# Substitutions in a minibinder against a Spirosoma chemoreceptor zinc-binding protein

The target was the chemoreceptor zinc-binding protein from Spirosoma.

Target sequence: MHCRKNDPHRVEQRTGQEDLLAYWLTAIAEFHSLHTQLSDCLAVHNHSLTSSPETAQWIGQCSVRQVKTLIATMHNELEALLNDANQFERLTKREGYEQLATHVNHVRHLNQQAKTLLCLASLPTG

Starting binder sequence: SERALYKLQIRLLEIFLQVFDIFEKIIEEAAEEASDPEKRARYKALLALFREEKAPVAEHRREKIARYASDED

Modelled complex:
């Protein structure tokens, strides 16, 4: 349920490229913050491992396995983006726009998953 | 371990910085190609915003490198 802040009063001076790059800035800044929070959450958990093996599998109500998987998936998405972005000619053509838009959608999806896991991690265990 | 996680974070932050560098180059080129002075100004403002968001990433990387060095085996 997102209300995009697309104010059209200056539409004819803005290009699809400008909109996409601004969208990217917002998405990637959030991605960095969420990846940091997930990584810190895991680091705190790993530092405090004096619990039983059963409780070591959980950070709050979130599975350690899920956190590790999402961190790895976020890393892979960023590497995929870097590989595609190195073909800079494609980013200034229609195909490049489509490729970048696909990456933005993947990043936003991962950001939503990260928020969900962080919410679960903040809940009391058991 | 905590050291392994720091190492992964440092690598990821390096990738972030490279991505920012590429987008900054794209924006710089778009500003140079724009014939309309107002469009050039908008791309330059966007570039400044990208650089503003890159700065925390660079600081985060420096912080993790310092922590990794202090925890060295």
């Amino acid at each position: 349920m997102h209300c995009r802040k697309n104010d059209p009063h200056r539409v004819e001076q803005r290009t699809g490229q400008e909109d996409l790059l601004a969208y990217w800035l917002t998405a990637i800044a959030e991605f960095h913050s969420l990846h940091t929070q997930l990584s810190d959450c895991l680091a705190v958990h790993n530092h405090s491992l004096t619990s039983s093996p059963e409780t070591a599998q959980w950070i709050g109500q979130c599975s350690v396995r899920q956190v590790k998987t999402l961190i790895a998936t976020m890393h892979n998405e960023l590497e995929a983006l870097l590989n595609d972005a190195n073909q800079f000619e494609r980013l200034t053509k229609r195909e490049g726009y489509e490729q970048l838009a696909t990456h933005v959608n993947h990043v936003r999806h991962l950001n939503q998953q990260a928020k969900t896991l962080l919410c679960l991690a903040s809940l009391p265990t058991g | 371990s905590e050291r392994a996680l720091y190492k992964l974070q440092i690598r990821l932050l390096e990738i972030f910085l490279q991505v920012f560098d590429i987008f900054e180059k794209i924006i710089e080129e778009a500003a140079e190609e724009a014939s309309d002075p107002e469009k050039r100004a908008r791309y330059k403002a966007l570039l400044a915003l990208f650089r503003e968001e890159k700065a925390p990433v660079a600081e985060h990387r420096r912080e993790k490198i310092a922590r990794y060095a202090s925890d060295e085996d």

All structures and effects on binding described here came from computational prediction, not from laboratory measurement.

1. The first variant carried H60D in the binder's second helix, where histidine had hydrogen-bonded to target H32 and rested against T36. Engineered into the starting design, the substitution tightened predicted binding. Aspartate gave up T36 but kept the hydrogen bond, suggesting that a compact carboxylate was a better partner for H32. This variant became the template for further substitutions.

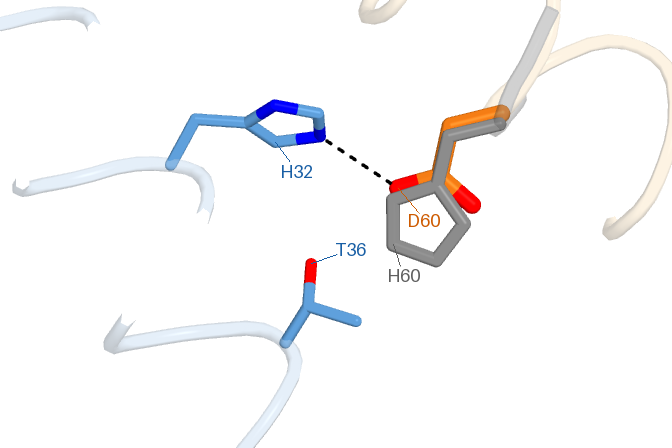
H60D beside target H32 and T36, with the old side chain in gray, the new one in orange and target residues in blue. The close-ups each come from a single predicted structure, whose polar contacts are dashed; the text follows the consensus of the predictions, so the two can differ.

2. L46A shortened a second-helix leucine that lay against target L21. Introducing it sharply decreased predicted affinity, and the template was kept. No reliable bound arrangement emerged, so new contacts could not be assigned. The leucine's bulk may have been needed to cover L21 or to brace the binder's own helices.

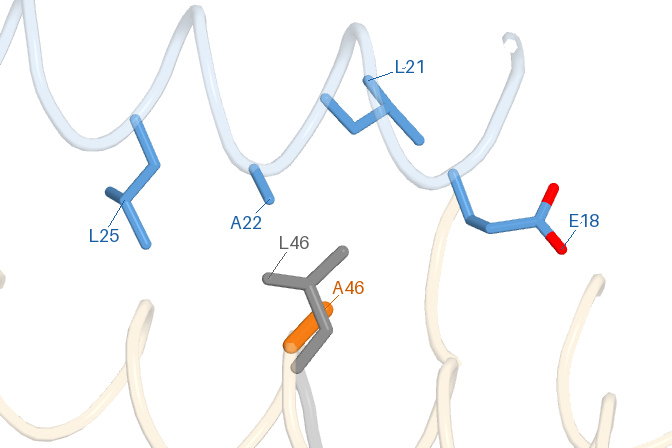
L46A with target E18, L21, A22 and L25.

3. E2I, L49F and P56Q came together. Binder L49 had contacted target L25, while E2 and P56 only grazed target H47 and H32, respectively. Predicted binding was much weaker than the template's. F49 still met L25, I2 brushed target A43, and Q56 had no stable partner. Binder F23 and F50 both lost target L21, a possible cause that could not be traced to any one substitution.

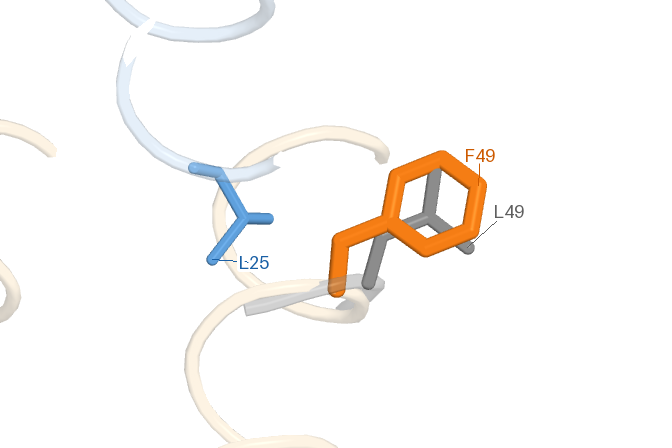
L49F next to target L25.

4. I26V, Y43H and F50M each reduced a side chain. On the target, I26 had touched L21, F88 and Y97, Y43 had met E18, and F50 had covered L21, W24 and L25. In this variant, modelled recognition was far poorer. H43 gained a hydrogen bond to E18, but V26 kept only F88, and M50 only W24 and L25. Reduced packing around target L21 probably outweighed the new bond.

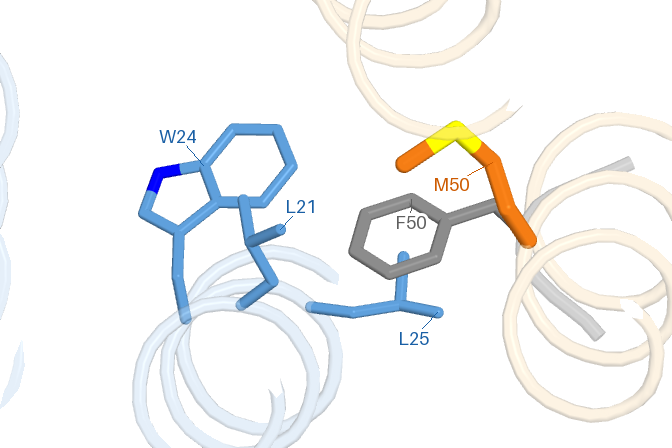
F50M with target L21, W24 and L25.

5. E2D, I15V and E53K were combined next. Binder E2 had skimmed target H47, I15 had sat against target H75, L78 and E79, and E53 against target L25 and A29. Built into the template, the substitutions greatly loosened predicted binding. D2 hydrogen-bonded to H47, V15 exchanged H75 for target L82, and K53 lost A29. The smaller valine or the charge reversal could have been responsible.

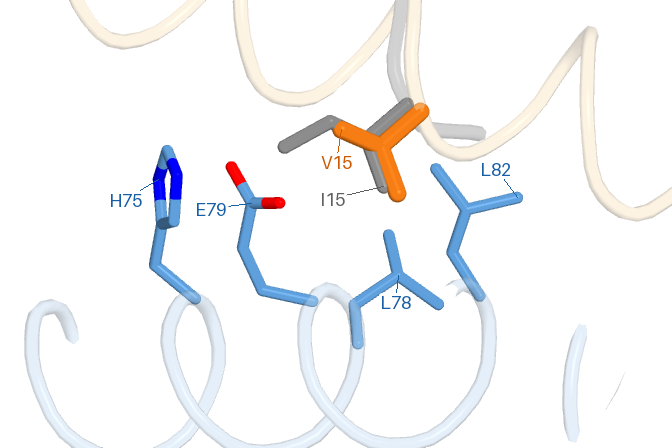
I15V among target H75, L78, E79 and L82.

6. L12F, F23K and Y43L altered both helices. Binder L12 had contacted target H35, H75 and L78, F23 had met target L21, W24 and L100, and Y43 had leaned on target E18. Introducing the set decreased computed affinity. F12 added target F31 as binder F16 lost it, L43 stayed on E18, and K23 retained only W24. Placing a charge in that hydrophobic patch was a plausible cost.

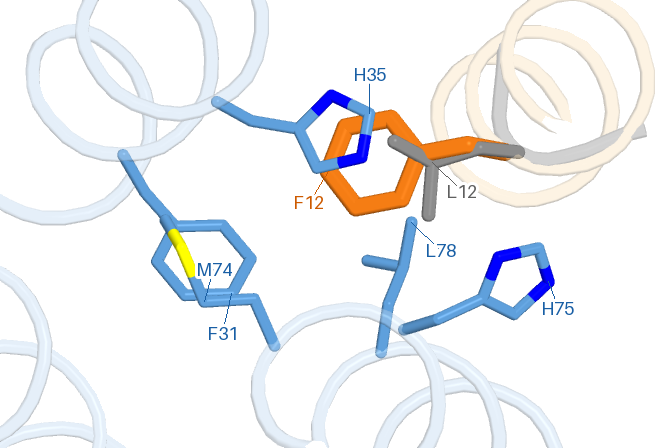
L12F with target F31, H35, M74, H75 and L78.

7. L12V, Y43Q and L46Q replaced the leucine on target H35, H75 and L78, the tyrosine on E18 and the leucine on L21. The prediction was for much weaker binding than the template's. V12 and Q46 kept their partners, while Q43 scarcely reached E18. As with L46A, losing a large nonpolar side chain beside target L21 may have hurt, although the other substitutions could have contributed.

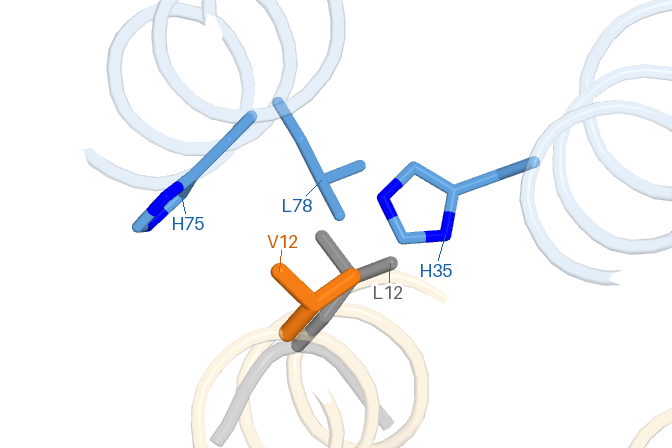
L12V facing target H35, H75 and L78.

8. F16M, L49A and E53Q followed. Binder F16 had nestled among target I28, F31, H32 and L78, while L49 and E53 shared target L25, with E53 also reaching A29. Predicted recognition was better in this variant. M16 kept all but F31, which binder L12 picked up; A49 hardly touched L25, and Q53 held both partners. Flexible methionine may have let its neighbours settle, or neutral glutamine may have suited the nonpolar surface. All three joined H60D in the template.

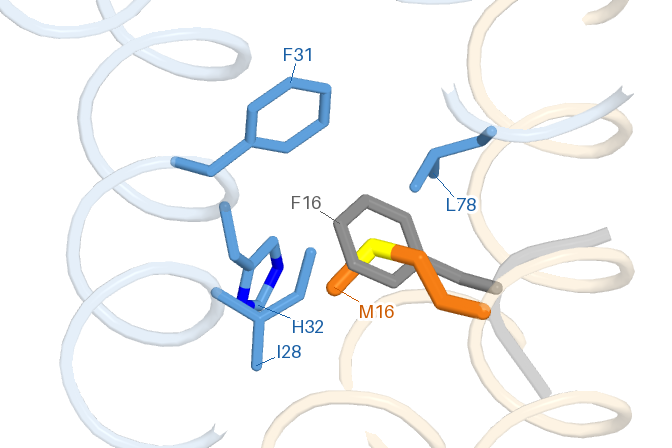
F16M among target I28, F31, H32 and L78.

9. V19M, I22Q and F50L changed three hydrophobic positions. Binder V19 had touched target W24, L81 and L82, I22 had met target A85 and N86, and F50 had spanned target L21, W24 and L25. Placed in the new template, they loosened modelled binding. M19 added target L78, and Q22 hydrogen-bonded to N86 but left A85. L50 reached only L25, so the gains may not have repaid the lost aromatic packing.

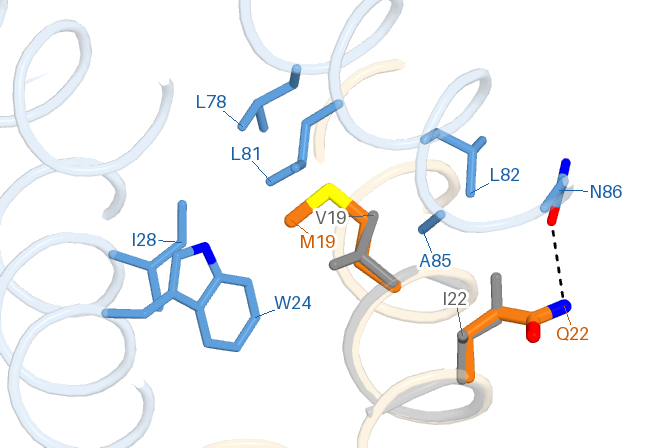
V19M and I22Q with target W24, I28, L78, L81, L82, A85 and N86.

10. E2L removed a glutamate near the binder's N-terminus that, in this template, hydrogen-bonded to target H47. Introducing it left predicted affinity about the same, and it was not adopted. Leucine merely brushed target A43, implying that the peripheral hydrogen bond had contributed little.

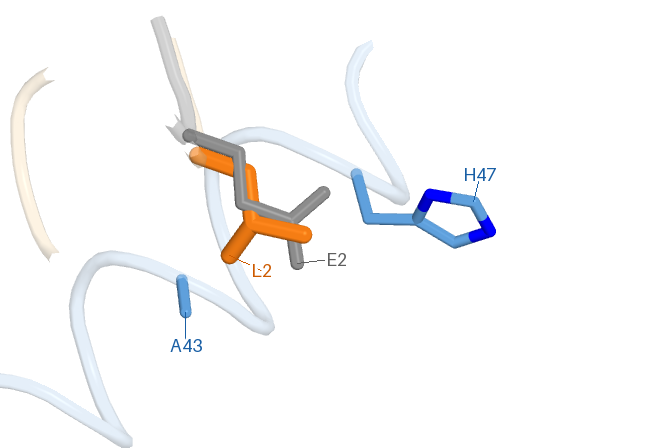
E2L near target A43 and H47.

11. L8K replaced a first-helix leucine that only grazed target H75. Computed binding was essentially unchanged, so the template stayed. Lysine made the same glancing contact, and its charge probably remained exposed to water at the interface rim.

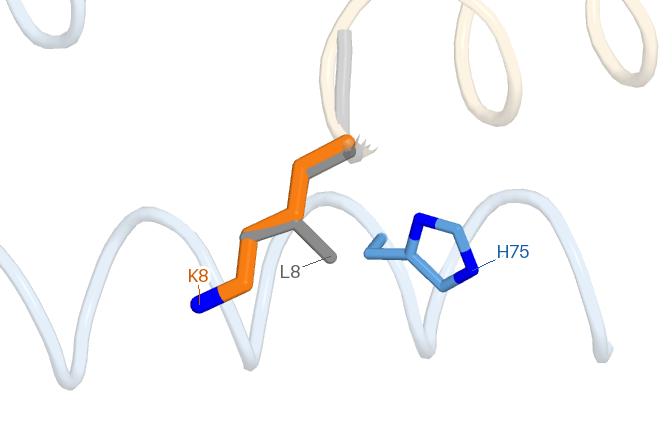
L8K beside target H75.

12. L12V, I22G and F50E were tried together. Binder L12 had contacted target F31, H35, H75 and L78, I22 had covered target A85 and N86, and F50 had lain on target L21, W24 and L25. Predicted recognition was far poorer. The binder shifted on the target: V12 lost F31, G22 had no lasting contact, and E50 kept only L25. Lost packing, a helix-weakening glycine and a charge against nonpolar residues were all plausible causes.

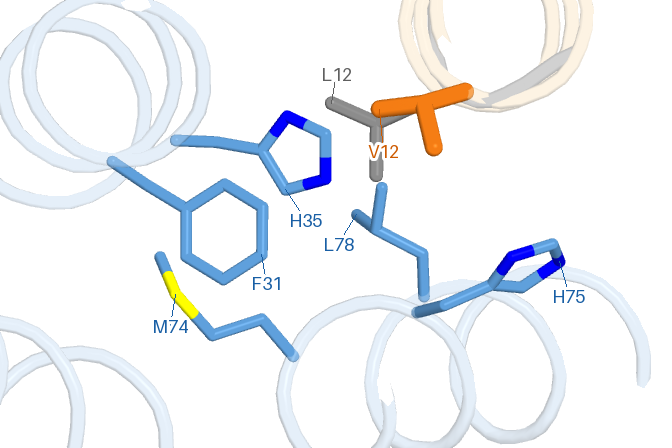
L12V with target F31, H35, M74, H75 and L78.

13. I22L came with A30S and K39D. Binder I22 had rested on target A85 and N86, A30 had lacked a consistent partner, and K39 had skimmed target R14. Engineered into the template, the set roughly preserved predicted binding and was not carried forward. L22 met target A85 and F88, S30 hydrogen-bonded to target Q17, and D39 grazed target E18. Leucine apparently stood in for isoleucine, though opposing effects may have cancelled.

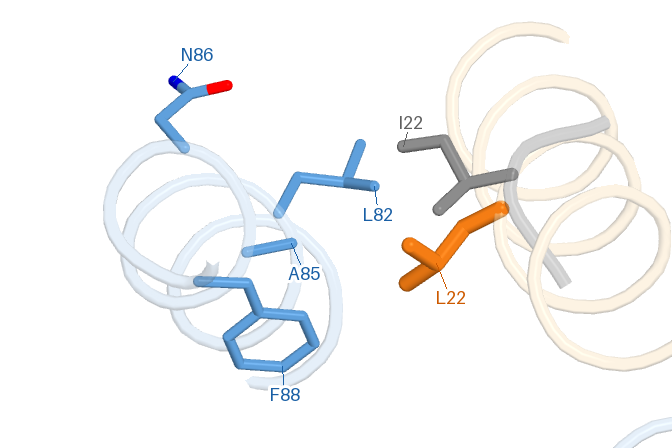
I22L with target L82, A85, N86 and F88.

14. V57T exchanged a second-helix valine lying against target H32 for a polar residue of similar shape. Introducing it left expected affinity about level, and valine was retained. Threonine made only faint contact with H32, suggesting that close packing from this position mattered little.

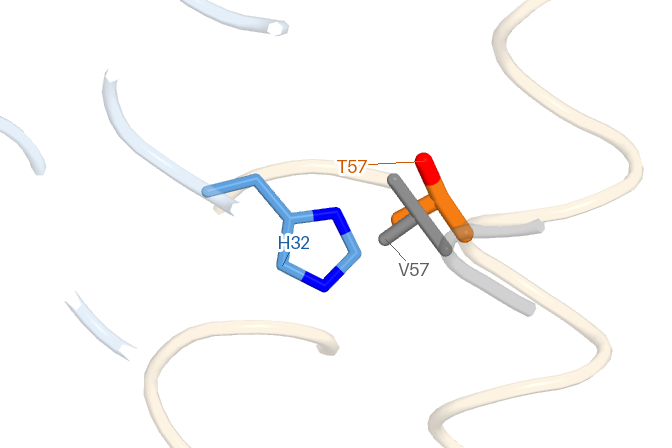
V57T next to target H32.

15. E2Q neutralized the glutamate that hydrogen-bonded to target H47. Predicted binding was comparable to that of the template, which was kept. Glutamine lost the bond and only brushed target A43, supporting the inference from E2L that this interaction was dispensable.

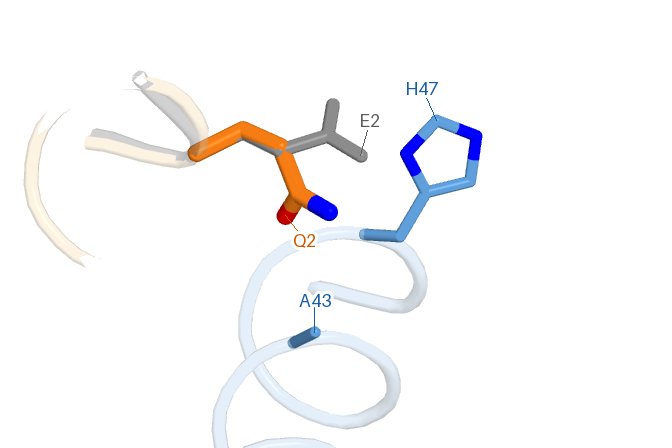
E2Q near target A43 and H47.

16. L5V, L8K and F50Y were combined. Binder L5 had contacted target L42 and A43, L8 had grazed target H75, and F50 had covered target L21, W24 and L25. Modelled recognition was intact, with no clear gain to displace the template. V5 lost steady contact, and K8 stayed marginal. Y50 kept all three partners and hydrogen-bonded to the backbone of target L21. An aromatic ring seemed to provide a reach that methionine, leucine and glutamate had lacked.

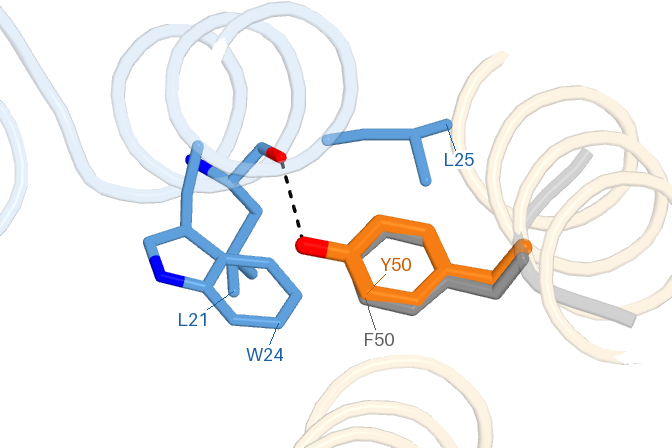
F50Y against target L21, W24 and L25.

The best design overall was variant 8, which carried F16M, L49A, E53Q and H60D. It was predicted to bind far better than the starting design, and its interface was modelled with confidence.

Final binder sequence: SERALYKLQIRLLEIMLQVFDIFEKIIEEAAEEASDPEKRARYKALLAAFREQKAPVAEDRREKIARYASDED

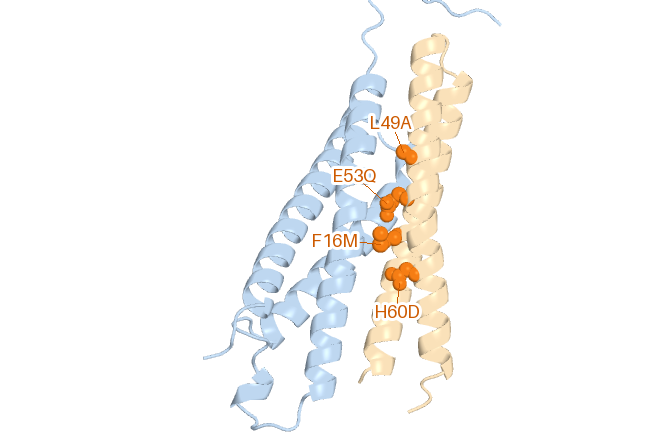
The whole final complex, with the target in pale blue, the binder in pale orange and side chains that differ from the start as orange spheres.

The predictions favored broad hydrophobic coverage of target L21, W24 and L25, supplied by binder L46, F23 and an aromatic residue at position 50. Of these, only L46 was tested alone. Along the first helix, the best design placed nonpolar L12, I15, M16, V19 and I22 against a target surface that included I28, F31, L78, L81, L82 and A85. Aspartate was preferred to histidine at binder position 60, opposite target H32, and M16, A49 and Q53 were favored as a group.

Binder positions 2, 8 and 57 tolerated the single substitutions tried, without predicted benefit. The predictions argued against shrinking L46 and, on the evidence of combined substitutions, against small, polar or charged replacements in the main hydrophobic contacts. Variants that gave up packing on target L21 fared worse in the models even when they gained a hydrogen bond elsewhere.